Reading a nanobody interface one swap at a time

The target was a bacterial XRE family transcriptional regulator, possibly one domain of it, with this sequence: MSKPNPIPIRLKEARKRANMTQKELGIRIGMDQSSASSRMNHYEKDRHTPDVQTLQRMADELGVPLNYFFCENTESAELACLISRLSTEEKQKLIEQLNK

The starting binder was a nanobody (VHH) of 124 residues: QVQLQESGGGLVQPGGSLRLSCAASGFTYDNYRDSWVRQAPGEGREWVSDINLKYGNTFYADSVKGRFTIARDNVKNTLYLLMDSLKSDDTAVYYCARSFSAGIVKANYGPAHWGQGTQVTVSS

Structure prediction before any mutation:
Amino acid sequence: MSKPNPIPIRLKEARKRANMTQKELGIRIGMDQSSASSRMNHYEKDRHTPDVQTLQRMADELGVPLNYFFCENTESAELACLISRLSTEEKQKLIEQLNK
Amino acid sequence: QVQLQESGGGLVQPGGSLRLSCAASGFTYDNYRDSWVRQAPGEGREWVSDINLKYGNTFYADSVKGRFTIARDNVKNTLYLLMDSLKSDDTAVYYCARSFSAGIVKANYGPAHWGQGTQVTVSS
């Protein structure tokens, strides 16, 4: 039994938080203006799954790390964003704390 | 801990040019996005342009496209806005902002760092 695909939910969540329409995000990642809205809608409706390069471009425009799109629940997705904003030193300190 | 300081504003005649600078101090994350936003007297904030620090991709509001150029000097940690063919409608306080996405700056919602602003006045 496969788990539900988290990408559509995470994409819509991050896009709305960034106050971008589907069309606006599509244009920013290089889609043609005439098809951007429909192509982005297909991703959010799980009719097509973006490849990794497309996910990376979306992540960059939305201000989330790539791994955000693969988080199975909201808590993990929020942690991914918070961790991505830490410095190298802060990440190392956190790793040490969690390994205790 | 990110601090932003704009400079380069002033009075210029229509058709003139200015270069704005935004000096940044503190951490630079490779997925940050730097933006210029302006506010004319009695108006709300208007997003002008942004640049992704990692890839250098640039985007412009329709009102400034072809006249303004955003640029970034990563060594000096300084953001620029080159403004050519200035019009009276460009009169505003110009702010720089640093955030993880342009949407945060456009919506003025979520974590962003803002400068203090620099006045640009286009008048004959």
């Amino acid at each position: 039994m496969s788990k539900p695909n988290p990408i559509p939910i995470r994409l819509k969540e991050a896009r709305k938080r960034a106050n971008m329409t589907q069309k606006e995000l599509g244009i920013r990642i290089g889609m043609d203006q005439s098809s951007a809205s429909s192509r982005m809608n297909h991703y959010e409706k799980d009719r097509h799954t973006p490849d990794v390069q497309t996910l990376q471009r979306m992540a960059d425009e939305l201000g989330v790390p790539l791994n955000y799109f693969f988080c199975e629940n909201t808590e993990s997705a929020e942690l991914a964003c918070l961790i991505s904003r830490l410095s190298t030193e802060e990440k190392q300190k956190l790793i040490e704390q969690l390994n205790k | 801990q990110v601090q932003l300081q704009e400079s380069g504003g002033g009075l210029v005649q229509p058709g003139g040019s200015l270069r704005l600078s935004c000096a940044a101090s503190g951490f630079t994350y490779d997925n940050y996005r730097d933006s210029w936003v302006r506010q004319a007297p009695g108006e709300g904030r208007e997003w002008v342009s942004d640049i992704n620090l990692k890839y250098g991709n640039t985007f412009y509001a329709d009102s400034v496209k072809g006249r303004f150029t955003i640029a970034r000097d990563n060594v000096k940690n300084t953001l620029y806005l080159l403004m050519d063919s200035l019009k009276s409608d460009d009169t505003a306080v110009y702010y720089c902002a640093r955030s993880f996405s342009a949407g945060i700056v456009k919506a003025n919602y979520g974590p962003a760092h803002w400068g203090q602003g620099t006045q640009v006045t286009v008048s004959s």

The site was mostly helical and mixed in charge, with the target's acidic E24, D60 and E61, basic R28 and R85, hydrophobic L62 and a loop carrying N19. All three binder loops, CDR1, CDR2 and CDR3, reached it. Residue numbers ran sequentially along each chain, without an antibody numbering scheme.

Every structure and binding effect here came from computation, not measurement. Each candidate was built on the best design so far, called the reference, and compared with it. Swaps were always made in the binder.

The first candidate carried D50K in CDR2, where the aspartate had formed a salt bridge with target R28. Predicted affinity went far down, and the variant could not be placed reliably on the target. The likely reason was charge reversal, which turned an attraction to the arginine into a repulsion.

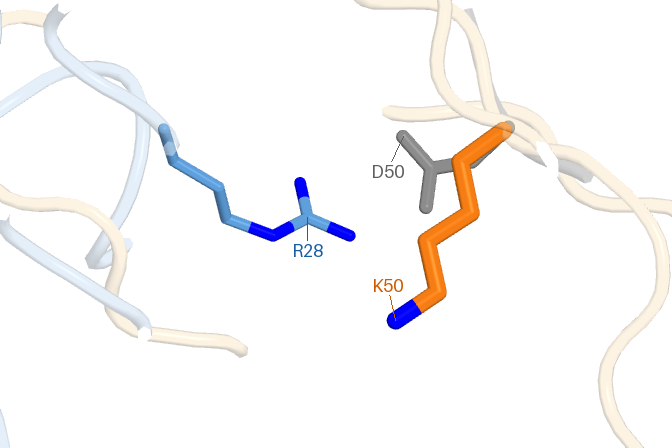
D50K laid onto the earlier pose near target R28, with the old side chain gray, the new one orange and the target blue. In every panel, a dashed line is a polar contact in that particular model; the description keeps to bonds found in a majority of the models.

Next came A107V in CDR3, where the alanine had rested against target N19. The swap was predicted to spare affinity, and the reference stood. Valine leaned on the same asparagine, so its extra methyl groups apparently found nothing more to do.

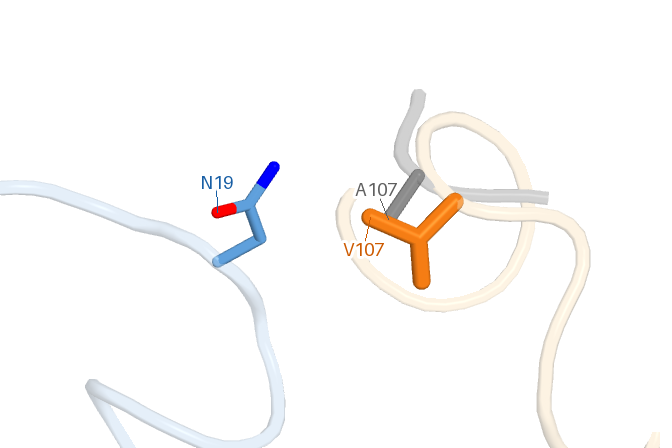
A107V beside target N19.

A107N put a polar amide in place of that same alanine against target N19. Built into the reference, it preserved modelled binding and was not kept. The asparagine retained the packing and added a hydrogen bond to target N19. Such a bond may only have repaid the cost of taking both partners away from water.

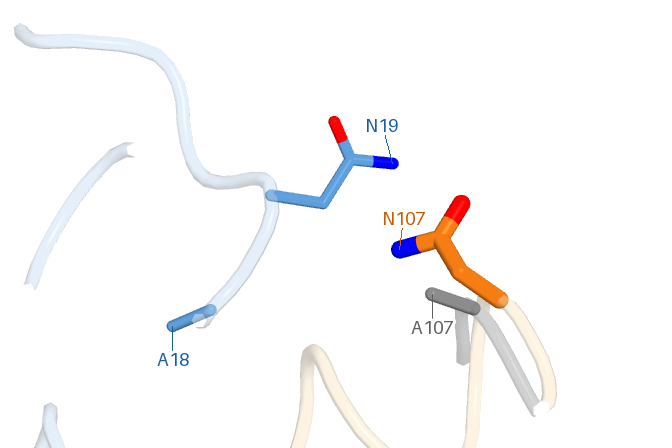
A107N with target A18 and N19.

I104L changed a CDR3 isoleucine that had only grazed target A18. After the swap, the binder was expected to bind as before, so isoleucine stayed. Leucine brushed target R17 and A18 without settling against either, suggesting that rearranging the same bulk made little difference.

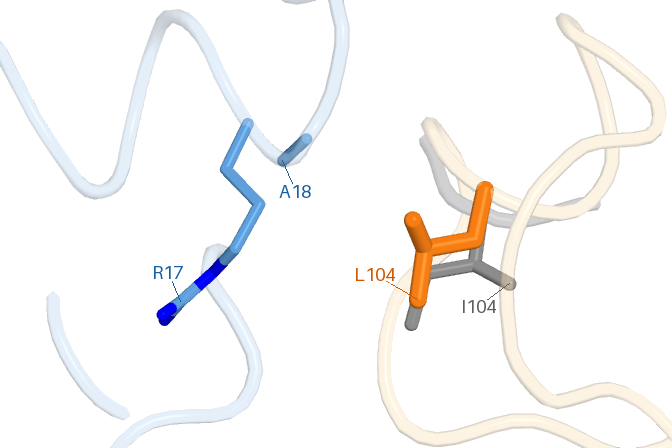
I104L with target R17 and A18.

F27M replaced a CDR1 phenylalanine that had made no consistent contact with the target. The prediction classed it as affinity-neutral, and it was set aside. Methionine found no lasting partner either, as would suit a position outside the interface.

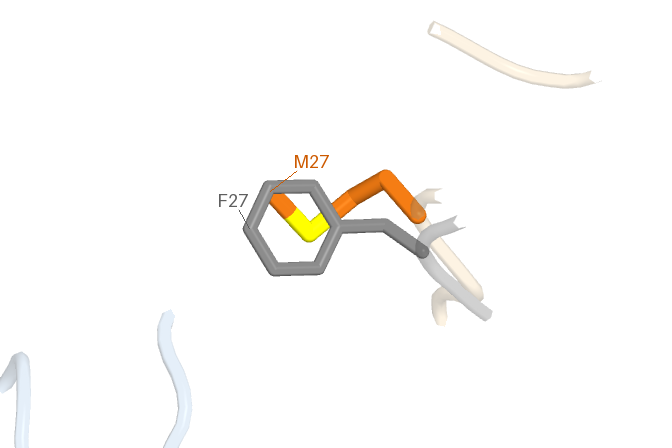
F27M, with the old binder laid onto the new pose and no target residue near enough to draw.

One candidate combined F59K in CDR2 with A107S in CDR3. The phenylalanine had lain against target R28 and E61, and the alanine against target N19. Computed affinity fell steeply, no dependable complex emerged, and the pair was dropped. Suspicion fell on F59K, which traded an aromatic face for a positive charge near an arginine, especially as binder position 107 had tolerated other residues. Neither swap was tested alone, however.

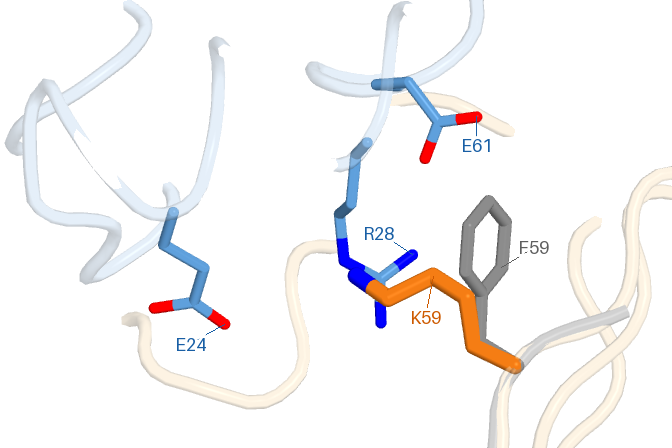
F59K laid onto the earlier pose, with target E24, R28 and E61.

R33H altered a CDR1 arginine that had made a salt bridge with target E61 while sitting near the like charge of target R28. The swap was predicted to boost affinity, and this candidate became the reference. Histidine held target E61 through a hydrogen bond. Binder N52 gained a hydrogen bond to the same glutamate, and binder K54 gained packing and a salt bridge with target D60. A shorter, mostly neutral side chain probably eased the repulsion and let CDR2 engage the acidic pair.

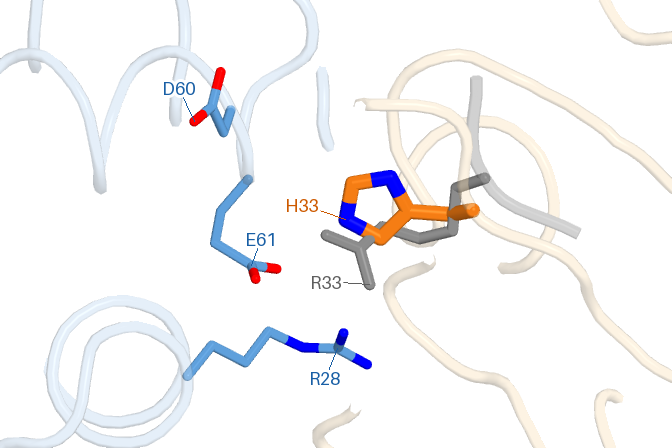
R33H with target R28, D60 and E61.

K54Q changed the CDR2 lysine that now lay against target D60 and paired with its charge. Introduced into the new reference, it loosened predicted binding and was discarded. Glutamine only skimmed target D60, and new packing between binder Y29 and target R85 did not compensate. The lost charge pair was the simplest explanation.

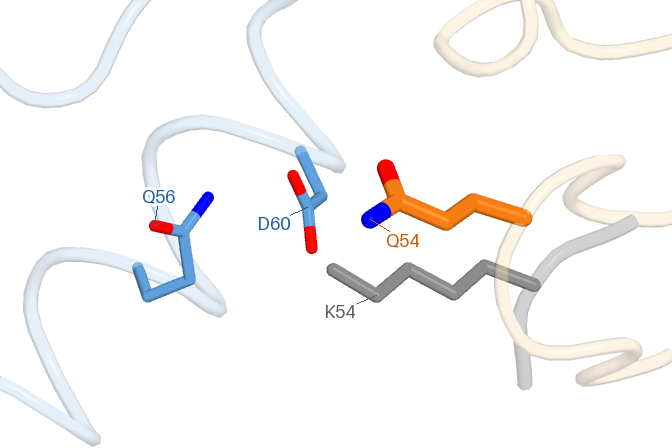
K54Q with target Q56 and D60.

S101R replaced a CDR3 serine that had hydrogen-bonded to the backbone of target E61 and nestled against target L62. After the swap, the binder was expected to bind more loosely, so serine stayed. No trustworthy arrangement was available to show new contacts. Arginine was probably too long for a place where a small hydroxyl reached the target's main chain.

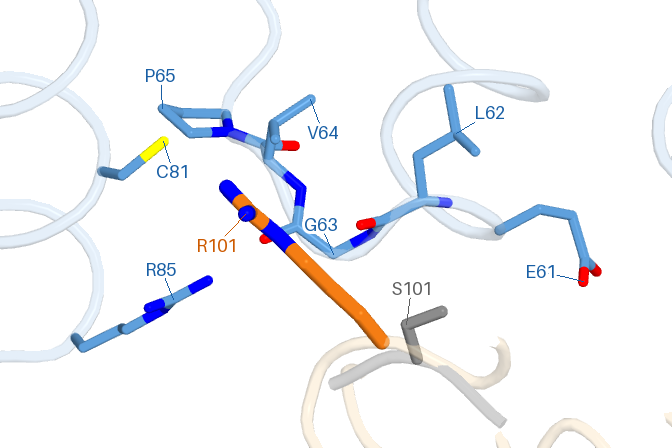
S101R laid onto the earlier pose, among target residues including E61, L62, G63 and R85.

F100N removed a CDR3 ring that had rested on target R85. This candidate was classed as neutral in predicted affinity and was not adopted. Asparagine packed against target G63 and hydrogen-bonded to its backbone, including through its own main chain. Elsewhere, binder N31 came against target D60, while binder H33 lost its hydrogen bond to target E61. Gains and losses seemed to cancel.

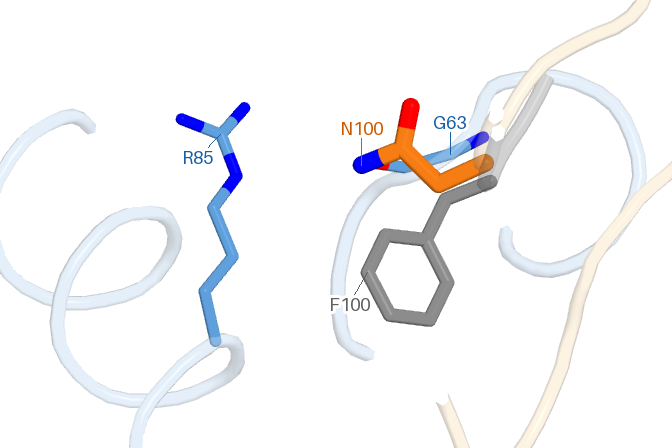
F100N with target G63 and R85.

G103E gave a side chain to a CDR3 glycine that had lightly touched target A18, N19 and M20. Predicted affinity dropped sharply, and glycine was retained. The binder's placement became uncertain, but a plausible reading was that the loop needed glycine's small size or backbone freedom here.

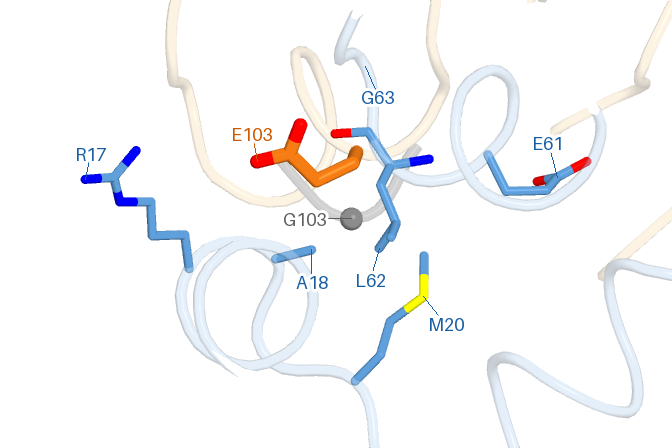
G103E among target residues including A18, M20, E61 and L62.

Another candidate paired Y29L in CDR1 with F59G in CDR2. The tyrosine had brushed target R85, L86 and S87, and the phenylalanine had pressed on target R28. Together the swaps were predicted to compromise affinity, and neither was kept. With no convincing bound model and no single swaps to compare, the loss could not be apportioned. Still, both candidates lacking binder F59 had suffered, consistent with a useful role for its ring.

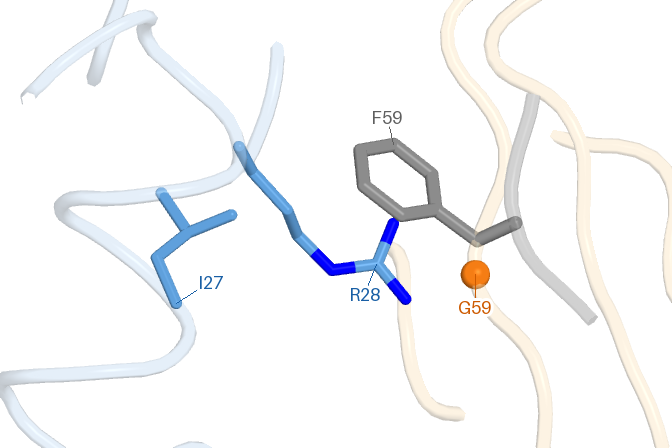
F59G with target I27 and R28.

A102E changed a CDR3 alanine in marginal contact with target R28. Placed in the reference, it weakened modelled binding and was left behind. A salt bridge to that arginine might have seemed possible, but no reliable complex supported one. Glutamate may have been too large for this stretch of loop, or too costly to remove from water.

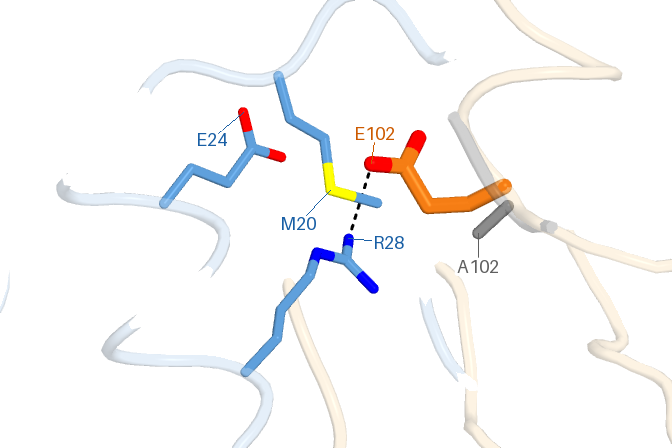
A102E with target M20, E24 and R28.

I104F returned to the CDR3 isoleucine that grazed target A18. After this swap, the binder was predicted to bind far more tightly, and the candidate, carrying both R33H and I104F, became the reference. Phenylalanine packed against target R17 and A18, and the backbone of binder G103 gained a hydrogen bond to target N19. Because leucine had changed little, hydrophobicity alone seemed insufficient. The broad, flat ring probably reached a surface that the branched side chains could not cover, steadying the adjacent backbone.

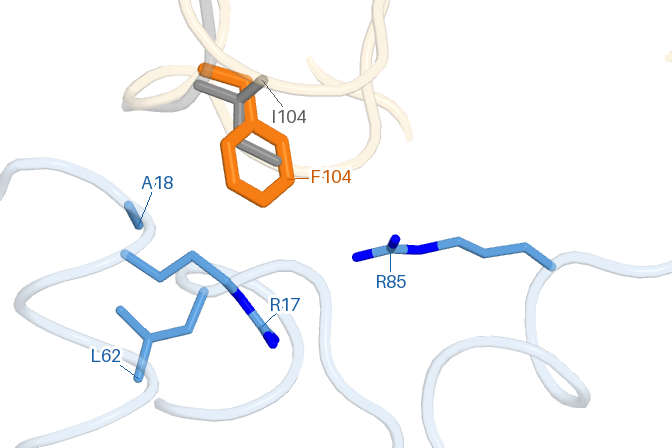
I104F with target R17, A18, L62 and R85.

G103I replaced the neighbouring glycine, whose backbone now bonded to target N19. The prediction classed it as strongly affinity-reducing, and it was rejected. Isoleucine packed against target A18 and M20, but the binder shifted. Binder F59 met target I27, binder F104 met target G63, and binder S101 bonded to the backbone of target D60. In exchange, binder H33 lost a hydrogen bond to that backbone, and binder K54 lost its packing and salt bridge with target D60. With both a charged and a hydrophobic replacement faring badly, a need for glycine's size or flexibility was the likelier explanation.

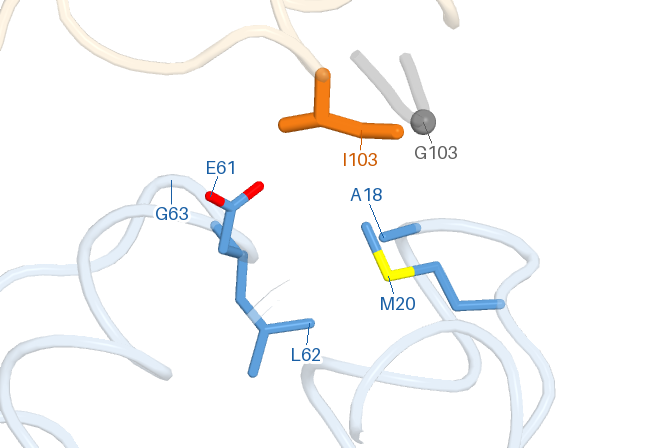
G103I with target A18, M20, E61, L62 and G63.

K106H exchanged a CDR3 lysine that had formed a salt bridge with target E24 while lying near the positive target R28. Computed affinity went down, and lysine stayed. Histidine made no stable contact. Binder Y29 gained a hydrogen bond to the backbone of target R85, but binder H33, G103 and F104 lost contacts with target D60, N19 and R17, respectively. The contrast with R33H was instructive: removing a positive charge near target R28 seemed to pay only when the replacement still reached its acidic partner.

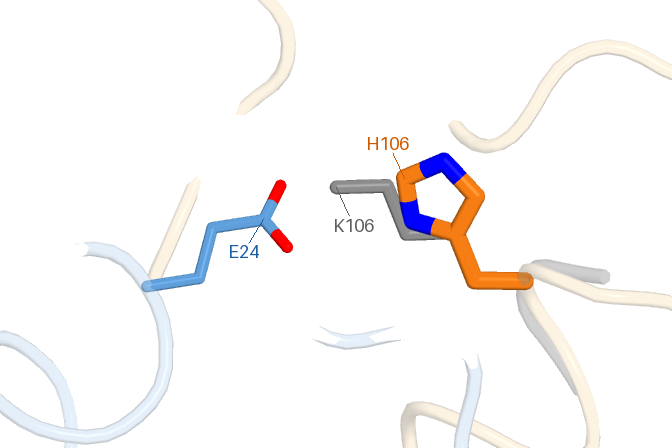
K106H beside target E24.

Y55R and N57T came together in CDR2. The tyrosine had packed against target R57 and D60 and hydrogen-bonded to the latter, while the asparagine had only skirted target R28 and R57. The pair was predicted to raise affinity and was carried forward. Arginine kept the packing and formed a salt bridge with target D60, and threonine lightly touched target E61. Binder Y29 also gained packing on target R85, binder N31 a hydrogen bond to target D60, and binder Y109 a hydrogen bond from its backbone to target N19. The new charge pair was a plausible contributor, though neither swap could be credited alone.

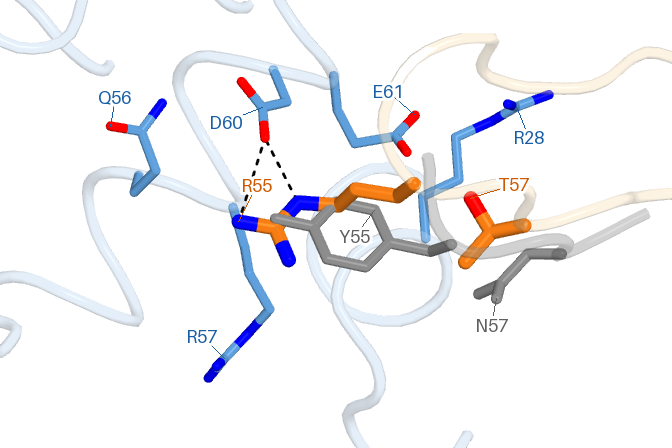
Y55R and N57T with target R28, Q56, R57, D60 and E61.

That candidate was the best overall. It carried R33H, Y55R, N57T and I104F, had a confidently modelled interface, and was predicted to bind far better than the start. Its sequence was: QVQLQESGGGLVQPGGSLRLSCAASGFTYDNYHDSWVRQAPGEGREWVSDINLKRGTTFYADSVKGRFTIARDNVKNTLYLLMDSLKSDDTAVYYCARSFSAGFVKANYGPAHWGQGTQVTVSS

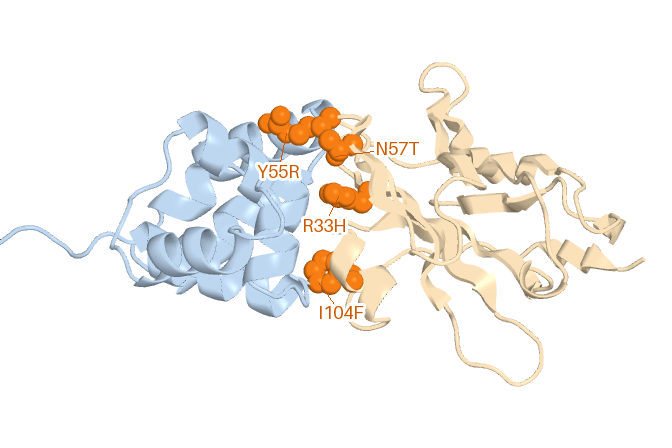
The whole final complex, with the target pale blue, the binder pale orange and the side chains that differ from the start as orange spheres.

Taken together, the predictions favored a binder that matched this target's charges locally. That meant an acid at binder position 50 for target R28, a lysine at 54 for target D60, and a lysine at 106 for target E24. Binder position 33, near both target R28 and E61, did better with histidine than arginine. Arginine at binder position 55 was favored in company with threonine at 57.

For shape, the predictions favored an aromatic ring at binder position 104 against target R17 and A18, and probably another at 59 against target R28. They also favored keeping binder S101, A102 and especially G103 small. Binder positions 27, 100 and 107 tolerated the single swaps tried, although added hydrogen bonds at the latter two brought no predicted gain. The changes to avoid were reversing or removing the paired charges at binder positions 50, 54 and 106, and adding bulk at 101 through 103.